# Shaping a minibinder for pyridoxamine 5'-phosphate oxidase

The target was pyridoxamine 5'-phosphate oxidase from Pseudonocardia, or possibly one domain of it: MQTSAHHSELDRGACLMLLAGGGVGRVVFTEAAMPAVAPVVYHMDDEEVVFRTAVGSTLAAATWARVIAFQADCIDLRTHTGWTVLGVGQTHEVVDGVRLAALGRRLPAALVPVHTIALRLERLSGLRLAGRSG

The starting design was a 64-residue minibinder: MKFDEKDYKTAREFFKDVMQNGKYEGQEELPDAFLELDAKYPDDPEKFDKELFKFIKKFLKENS

Predicted starting complex, target first:
């Protein structure tokens, strides 16, 4: 129950701050009319989630110019405190050379051909997890 | 890389830059502090800002 939840619910700005450091998240999409989830290493660029997909992969097809969801979290297993963030929006491939170069300096070198995919966070919500005591 | 609090207008800007560019081991404790302060000072943005700056500075000193 979320009766104290207005300081359990995170506004857009707080969600963006929690995502700022990047890491491992999950993209959620539809594959063969069924829900699917895949982990991605992500980085933030402005208010967009950036991740790479291998050219020709199922993930590349599933995230190409699509509306998808993205989820990330960090939860302390001892205290059950932390946060979770859910974003929804449309993807596009980053093709601008200046943007690609700036992102390339932040990302490890790709060993295979990749697409750099940016997800616009059109909807963004999050929760602060207060743990089990309380 | 060196982060100086005077280069930032707000603690949120400082936080964002450290999280994106700092690459410190254990920097995940910065989001924890952000959440604690956000919950503790929901109606006092000036106090929130001061306390978050203080936490980030302490973290950087202890981890540089």
């Amino acid at each position: 129950m979320q009766t104290s939840a207005h300081h359990s619910e995170l506004d857009r700005g707080a969600c963006l701050m929690l995502l700022a450091g990047g890491g491992v998240g999950r993209v959620v999409f539809t594959e063969a009319a069924m829900p699917a989830v895949a982990p991605v290493v992500y980085h933030m660029d402005d208010e967009e989630v950036v991740f790479r997909t291998a050219v020709g992969s199922t993930l590349a097809a599933a995230t190409w110019a699509r509306v998808i969801a993205f989820q990330a979290d960090c939860i302390d297993l001892r205290t059950h405190t932390g946060w979770t963030v859910l974003g929804v929006g449309q993807t596009h491939e980053v093709v601008d050379g200046v943007r690609l170069a700036a992102l390339g300096r932040r990302l490890p070198a790709a060993l295979v051909p990749v697409h750099t995919i940016a997800l616009r966070l059109e909807r963004l919500s999050g929760l602060r997890l207060a743990g089990r005591s309380g | 890389m060196k982060f100086d609090e005077k280069d930032y207008k707000t603690a949120r800007e400082f936080f964002k830059d450290v999280m994106q560019n700092g690459k410190y081991e254990g920097q995940e404790e910065l989001p924890d502090a952000f959440l604690e302060l956000d919950a503790k000072y929901p109606d006092d943005p000036e106090k929130f800002d001061k306390e978050l700056f203080k936490f980030i500075k302490k973290f950087l000193k202890e981890n540089s």

The target site combined a helical surface around Ala14, Met17, Leu18 and Ala20 with strand residues Trp83 and Arg128 and loop residues Leu10, Asp11 and Gly21. It was largely nonpolar, with a few charges.

All structures and binding outcomes here were computed, and none was measured. In each trial, a script mutated the working design, meaning the best binder so far.

## Trial 1: Phenylalanine 15 to tryptophan, methionine 19 to glutamine

On the binder's first helix, Phe15 rested against target Met17, and Met19 against target Ala20 and Gly21. Incorporating both mutations was predicted to reduce affinity sharply. No reliable binding arrangement emerged, perhaps because polar glutamine suited that small nonpolar patch poorly.

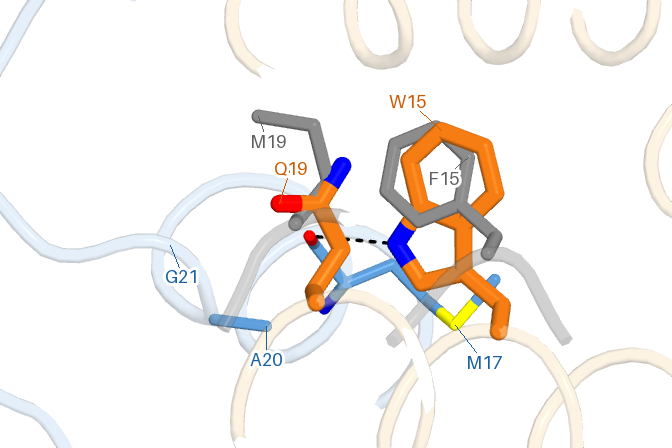
Binder Trp15 and Gln19 near target Met17, Ala20 and Gly21, with old side chains gray, new ones orange and target residues blue. Dashes in these pictures mark polar contacts in a single prediction; some don't hold up in repeat predictions, and the text doesn't count them.

## Trial 2: Arginine 12 to lysine, methionine 19 to tyrosine, leucine 35 to glutamine

Binder Arg12 grazed the target around Ala14, Met19 covered target Ala20 and Gly21, and Leu35, on the second helix, nestled among target Leu10, Leu18, Trp83 and Arg128. Introduced together, the mutations severely compromised predicted affinity. The binder could not be placed convincingly, possibly because glutamine brought an amide into a greasy cluster.

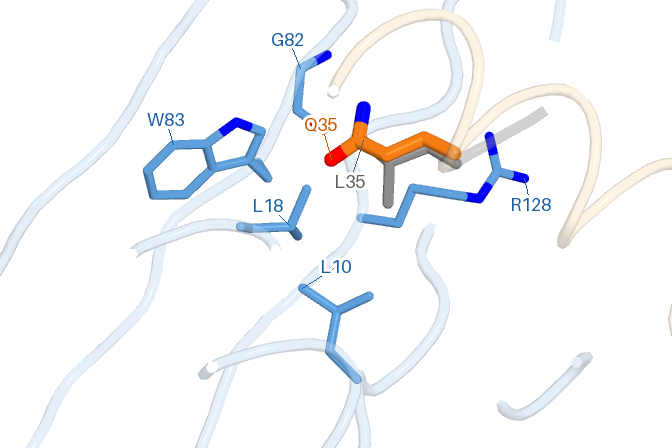
Leucine 35 to glutamine, beside target Leu10, Leu18, Trp83 and Arg128.

## Trial 3: Phenylalanine 15 to asparagine, leucine 35 to glutamine

Binder Phe15 touched target Met17, and Leu35 the cluster around target Trp83. The model suggested that these mutations left affinity far lower, with no dependable complex. Making both helices more polar probably removed too much hydrophobic contact.

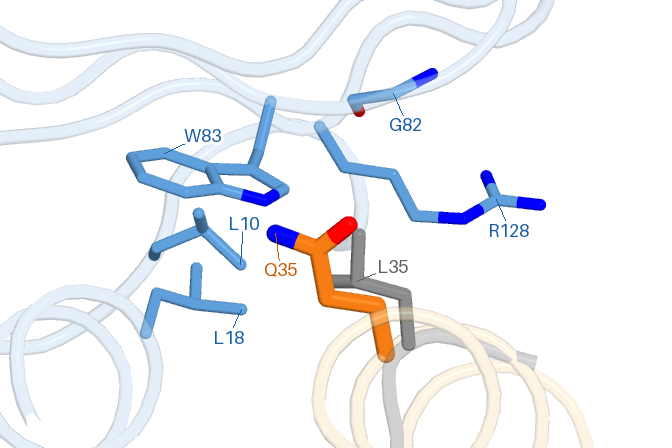
Leucine 35 to glutamine, overlaid on the earlier pose near target Leu18 and Trp83.

## Trial 4: Arginine 12 to methionine, glutamine 20 to tryptophan, leucine 35 to glutamate

Binder Arg12 brushed target Met17, Gln20 lay on target Ala20, and Leu35 occupied the nonpolar cluster. Relative to the working design, the modelled interaction was much weaker, and its geometry unresolved. Burying a charge is costly, making Glu35 a plausible cause.

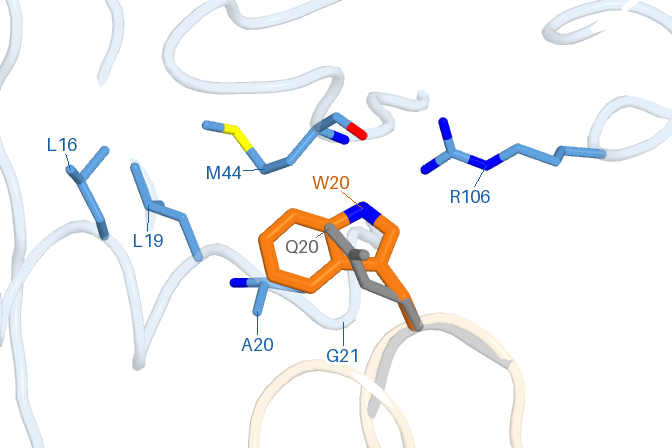
Glutamine 20 to tryptophan, overlaid on the earlier pose near target Ala20, Met44 and Arg106.

## Trial 5: Proline 31 to serine, glutamate 36 to aspartate

Binder Pro31 skimmed target Leu18 and Trp83, while Glu36 had no lasting partner. With these mutations, predicted binding improved, and both entered the working design.

Ser31 kept the same light contacts, but Asp36 formed a salt bridge with target Arg128. The shorter acid may have held its charge in a better position.

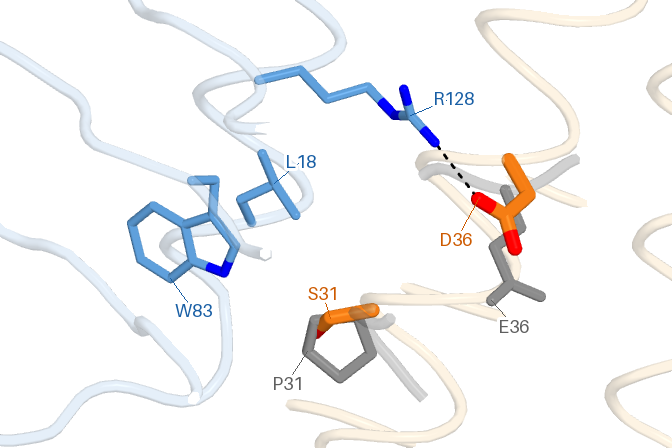
Proline 31 to serine and glutamate 36 to aspartate, with target Leu18, Trp83 and Arg128.

## Trial 6: Arginine 12 to glutamate, phenylalanine 15 to tyrosine

Both binder residues now leaned on target Met17. Incorporating the pair reduced computed affinity. Both replacements kept that packing, and Tyr15 added a hydrogen bond to the Met17 backbone, so the contacts did not explain the loss. The charge reversal at position 12 may have contributed.

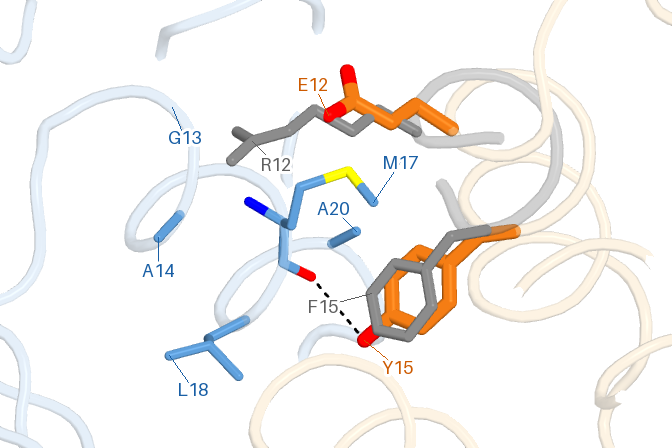
Arginine 12 to glutamate and phenylalanine 15 to tyrosine, near target Ala14 and Met17.

## Trial 7: Arginine 12 to leucine, leucine 35 to aspartate

Binder Arg12 contacted target Met17, while Leu35 now supplemented its packing with a backbone hydrogen bond to target Arg128. Once introduced, the mutations left predicted affinity badly compromised and the binder's placement uncertain. Short, charged aspartate probably could not replace leucine's nonpolar surface.

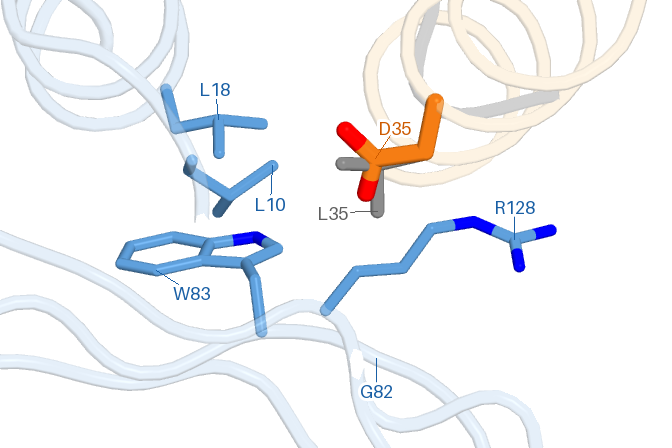
Leucine 35 to aspartate, overlaid on the earlier pose near target Trp83 and Arg128.

## Trial 8: Phenylalanine 15 to tryptophan, lysine 16 to proline, leucine 35 to valine

Binder Phe15 and Lys16 touched target Met17, and Leu35 reached target Leu10, Leu18, Trp83 and Arg128. The model put affinity lower than before.

The binder shifted. Val35 met target Gly82, Trp83 and Arg128 but neither leucine, Pro16 only grazed target Ala20, and Asp36 lost its salt bridge. Binder Trp15, Gln20 and Ser31 gained hydrogen bonds, while Asp32 approached the like-charged target Asp76. Valine's shorter reach and proline's strain on the helix may have outweighed the new bonds.

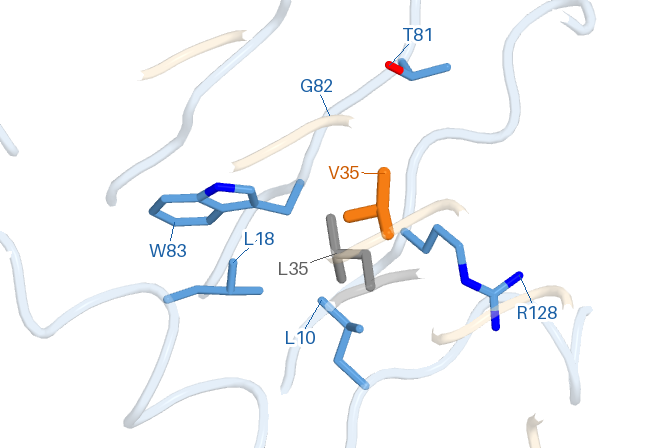
Leucine 35 to valine, with target Leu18, Gly82, Trp83 and Arg128.

## Trial 9: Phenylalanine 15 to isoleucine, methionine 19 to tyrosine, serine 31 to aspartate

Binder Phe15 and Met19 covered target Met17, Ala20 and Gly21, while Ser31 brushed target Leu18 and Trp83. Compared with the working design, the predicted interaction was weaker.

Ile15 and Tyr19 both touched target Met17, Asp31 hydrogen-bonded to target Trp83, and binder Asp32 paired with target Arg128. However, binder Gln20 lost a hydrogen bond to target Met44, and binder Glu28 and Asp38 sat near target Asp76 and Asp11, respectively. Repulsion may have offset the gains.

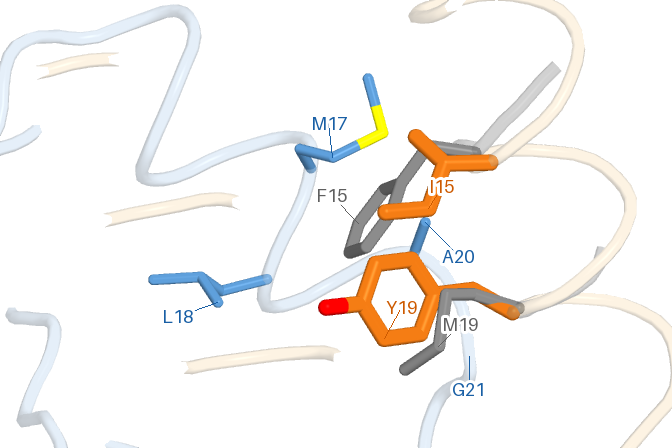
Phenylalanine 15 to isoleucine and methionine 19 to tyrosine, near target Met17 and Ala20.

## Trial 10: Arginine 12 to tryptophan, phenylalanine 15 to tyrosine, leucine 35 to glutamate

Binder Arg12 and Phe15 rested on target Met17, and Leu35 sat in the nonpolar cluster. With these mutations, modelled binding weakened greatly, leaving no trustworthy complex. An acid at position 35 was again the likely problem.

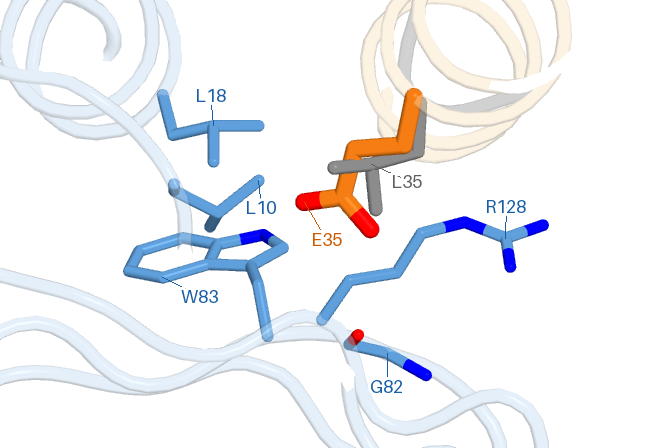
Leucine 35 to glutamate, overlaid on the earlier pose near target Leu18 and Trp83.

## Trial 11: Glutamate 5 to aspartate, serine 31 to proline

Binder Glu5, in a loop, had no stable target contact, and Ser31 lightly touched target Leu18 and Trp83. Incorporating both left predicted affinity about the same, and neither was kept.

Their contacts were unchanged, although binder Gln20 lost its bond to target Met44. Since restoring proline made little difference, Asp36 probably explained the gain in trial 5.

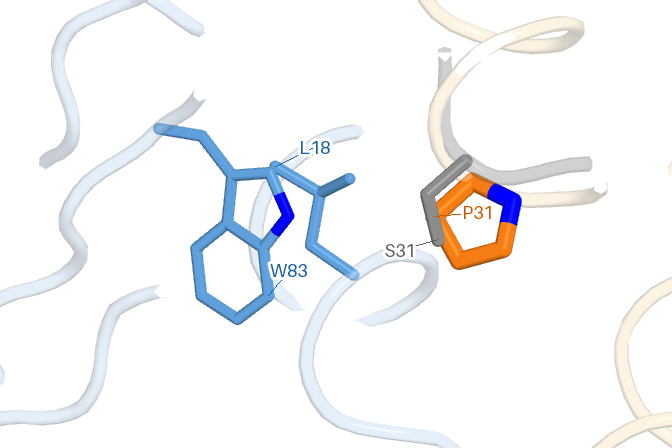
Serine 31 to proline, beside target Leu18 and Trp83.

## Trial 12: Phenylalanine 34 to isoleucine, leucine 35 to alanine

Binder Phe34 pressed against target Ala14 and Met17, next to Leu35 in its cluster. Introduced into the binder, the pair gave a far poorer computed affinity and no settled arrangement. Shrinking two neighboring hydrophobic side chains probably hollowed out the interface.

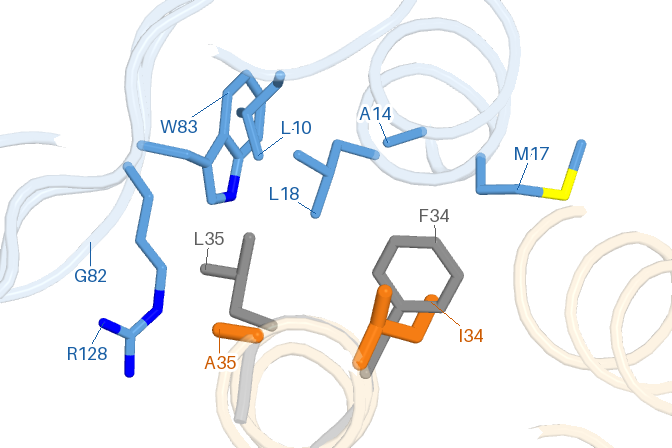
Phenylalanine 34 to isoleucine and leucine 35 to alanine, overlaid on the earlier pose near target Met17 and Trp83.

## Trial 13: Phenylalanine 15 to tyrosine, aspartate 32 to glutamine

Binder Phe15 lay against target Met17, while Asp32 lacked a consistent contact. The model suggested higher affinity than before, and both mutations were carried forward.

Tyr15 retained the packing and hydrogen-bonded to the Met17 backbone. Gln32 grazed target Thr81, and binder Gln20 let go of target Met44. Either the added hydroxyl or the removed charge could have helped. The result also pointed toward Glu12 as the liability in trial 6.

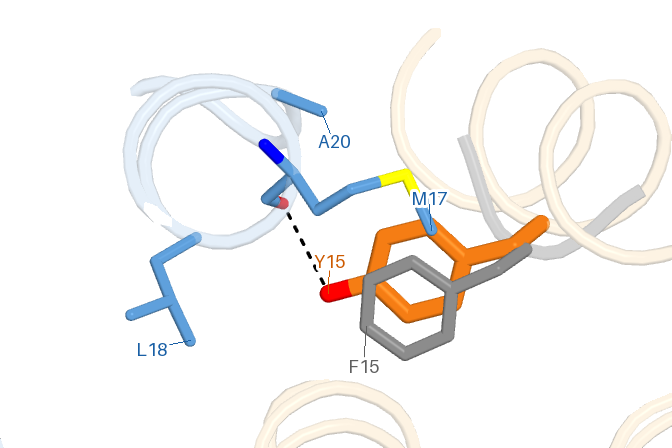
Phenylalanine 15 to tyrosine, with target Met17, Leu18 and Ala20.

## Trial 14: Arginine 12 to lysine, aspartate 38 to lysine, alanine 39 to glutamate

Binder Arg12 rested on target Met17, Asp38 skimmed target Leu10 and Ala14, and Ala39 just reached target Arg128. Relative to the working design, the predicted interaction was stronger, and all three were adopted.

Lys12 preserved the Met17 contact. Lys38 lay against target Ala14 and formed a salt bridge with target Asp11, while Glu39 formed another with target Arg128. Binder Glu28 gained packing against target Cys74, though binder Gln20 and Phe34 lost some. Better charge matching likely drove the gain, but no mutation was isolated.

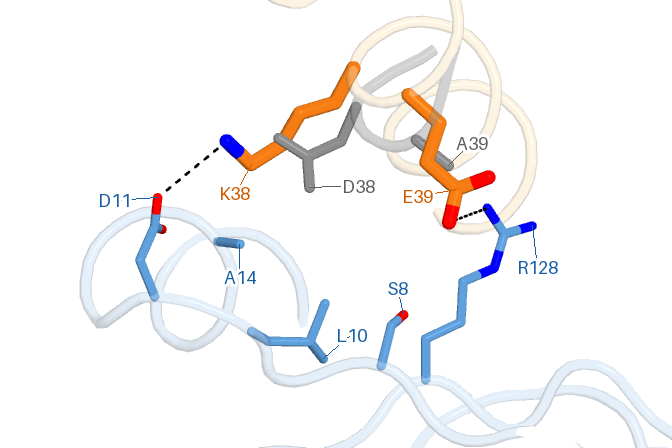
Aspartate 38 to lysine and alanine 39 to glutamate, with target Asp11, Ala14 and Arg128.

## Trial 15: Aspartate 36 to proline, lysine 38 to arginine

Binder Asp36 and Lys38 paired with target Arg128 and Asp11, respectively. With both replaced, predicted binding fell steeply, and no clear placement remained. Arginine preserved the charge, so proline, which removed an acid and could distort the helix, was the likelier cause.

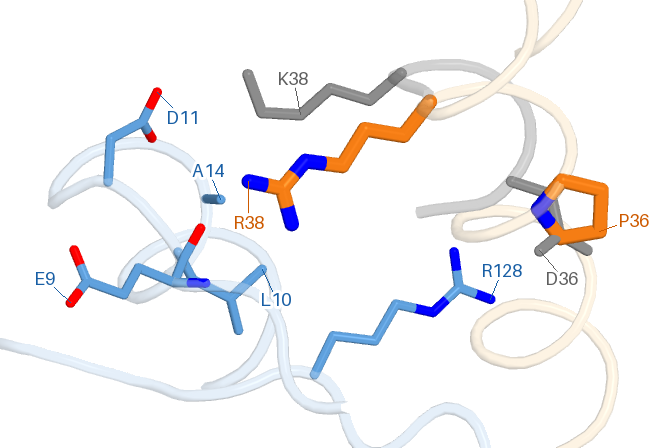
Aspartate 36 to proline and lysine 38 to arginine, overlaid on the earlier pose near target Asp11 and Arg128.

## Trial 16: Leucine 35 to arginine, aspartate 36 to alanine, glutamate 39 to leucine

All three binder residues engaged target Arg128. Incorporating the mutations cut computed affinity drastically, with no credible complex. Removing both acids while adding a positive charge probably turned attraction into repulsion.

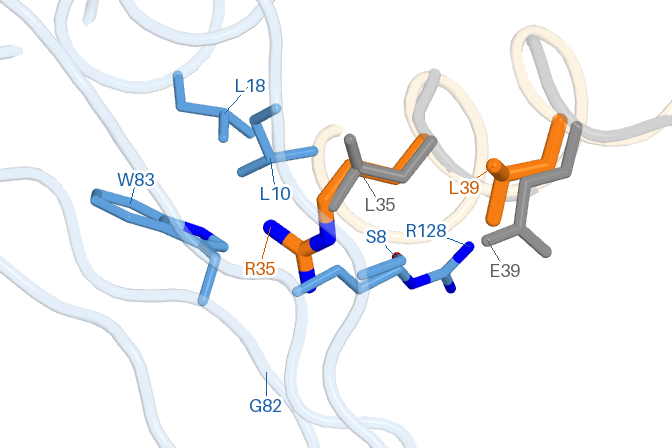
Leucine 35 to arginine and glutamate 39 to leucine, overlaid on the earlier pose near target Trp83 and Arg128.

## Trial 17: Methionine 19 to isoleucine, glutamine 20 to isoleucine

Binder Met19 covered target Gly21, and Gln20 hydrogen-bonded to the backbone of target Ala20. Introduced together, the mutations heavily compromised modelled affinity and left the geometry uncertain. Isoleucine's side chain cannot donate that bond, and its branching may fit less well than flexible methionine.

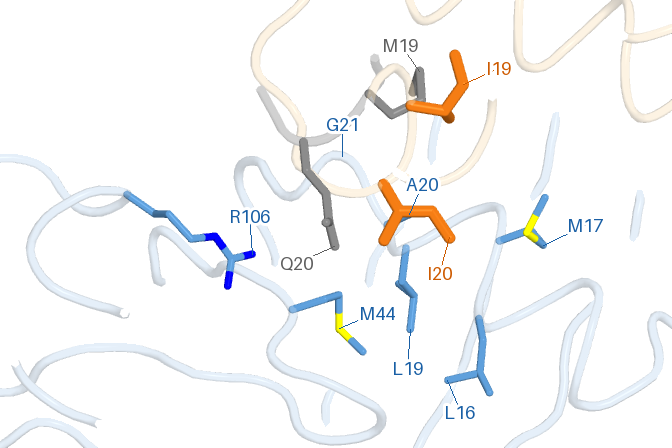
Methionine 19 and glutamine 20 to isoleucine, overlaid on the earlier pose near target Ala20 and Gly21.

## Trial 18: Aspartate 36 to tryptophan, glutamate 39 to aspartate

Both binder acids formed salt bridges with target Arg128. The model suggested much lower affinity and gave no reliable arrangement. Swapping one acid for a bulky ring and shortening the other may have broken both bridges.

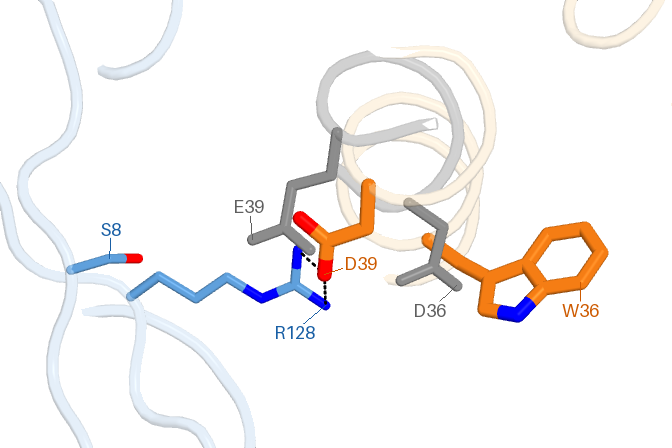
Aspartate 36 to tryptophan and glutamate 39 to aspartate, near target Ser8 and Arg128.

## The final design

The best design came from trial 14 and was predicted to bind far better than the start: MKFDEKDYKTAKEFYKDVMQNGKYEGQEELSQAFLDLKEKYPDDPEKFDKELFKFIKKFLKENS

It had acquired Lys12, Tyr15, Ser31, Gln32, Asp36, Lys38 and Glu39.

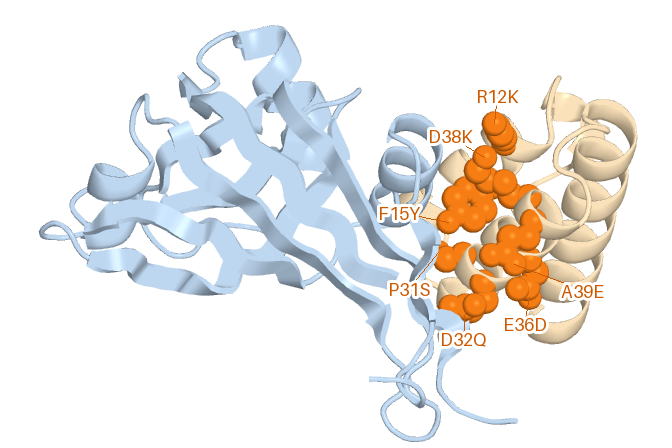
The final complex, with the target pale blue, the binder pale orange and changed side chains as orange spheres.

## What this target wants

The predictions favored a hydrophobic center, with binder Leu35 against target Leu18 and Trp83, and binder Phe34 against target Ala14 and Met17. On the binder's first helix, they favored Tyr15 packing and hydrogen-bonding at target Met17, flanked by long Lys12 and Lys16 side chains. Flexible Met19 covered target Gly21, and polar Gln20 bonded to the target backbone.

Around that center, they favored complementary charges: binder Asp36 and Glu39 for target Arg128, and binder Lys38 for target Asp11.

They disfavored smaller, polar or charged residues at binder position 35, replacements for Met19, prolines at 16 or 36, acids facing target acids, and loss of the partners for target Arg128. Because mutations always came in groups, these preferences were inferred from combinations.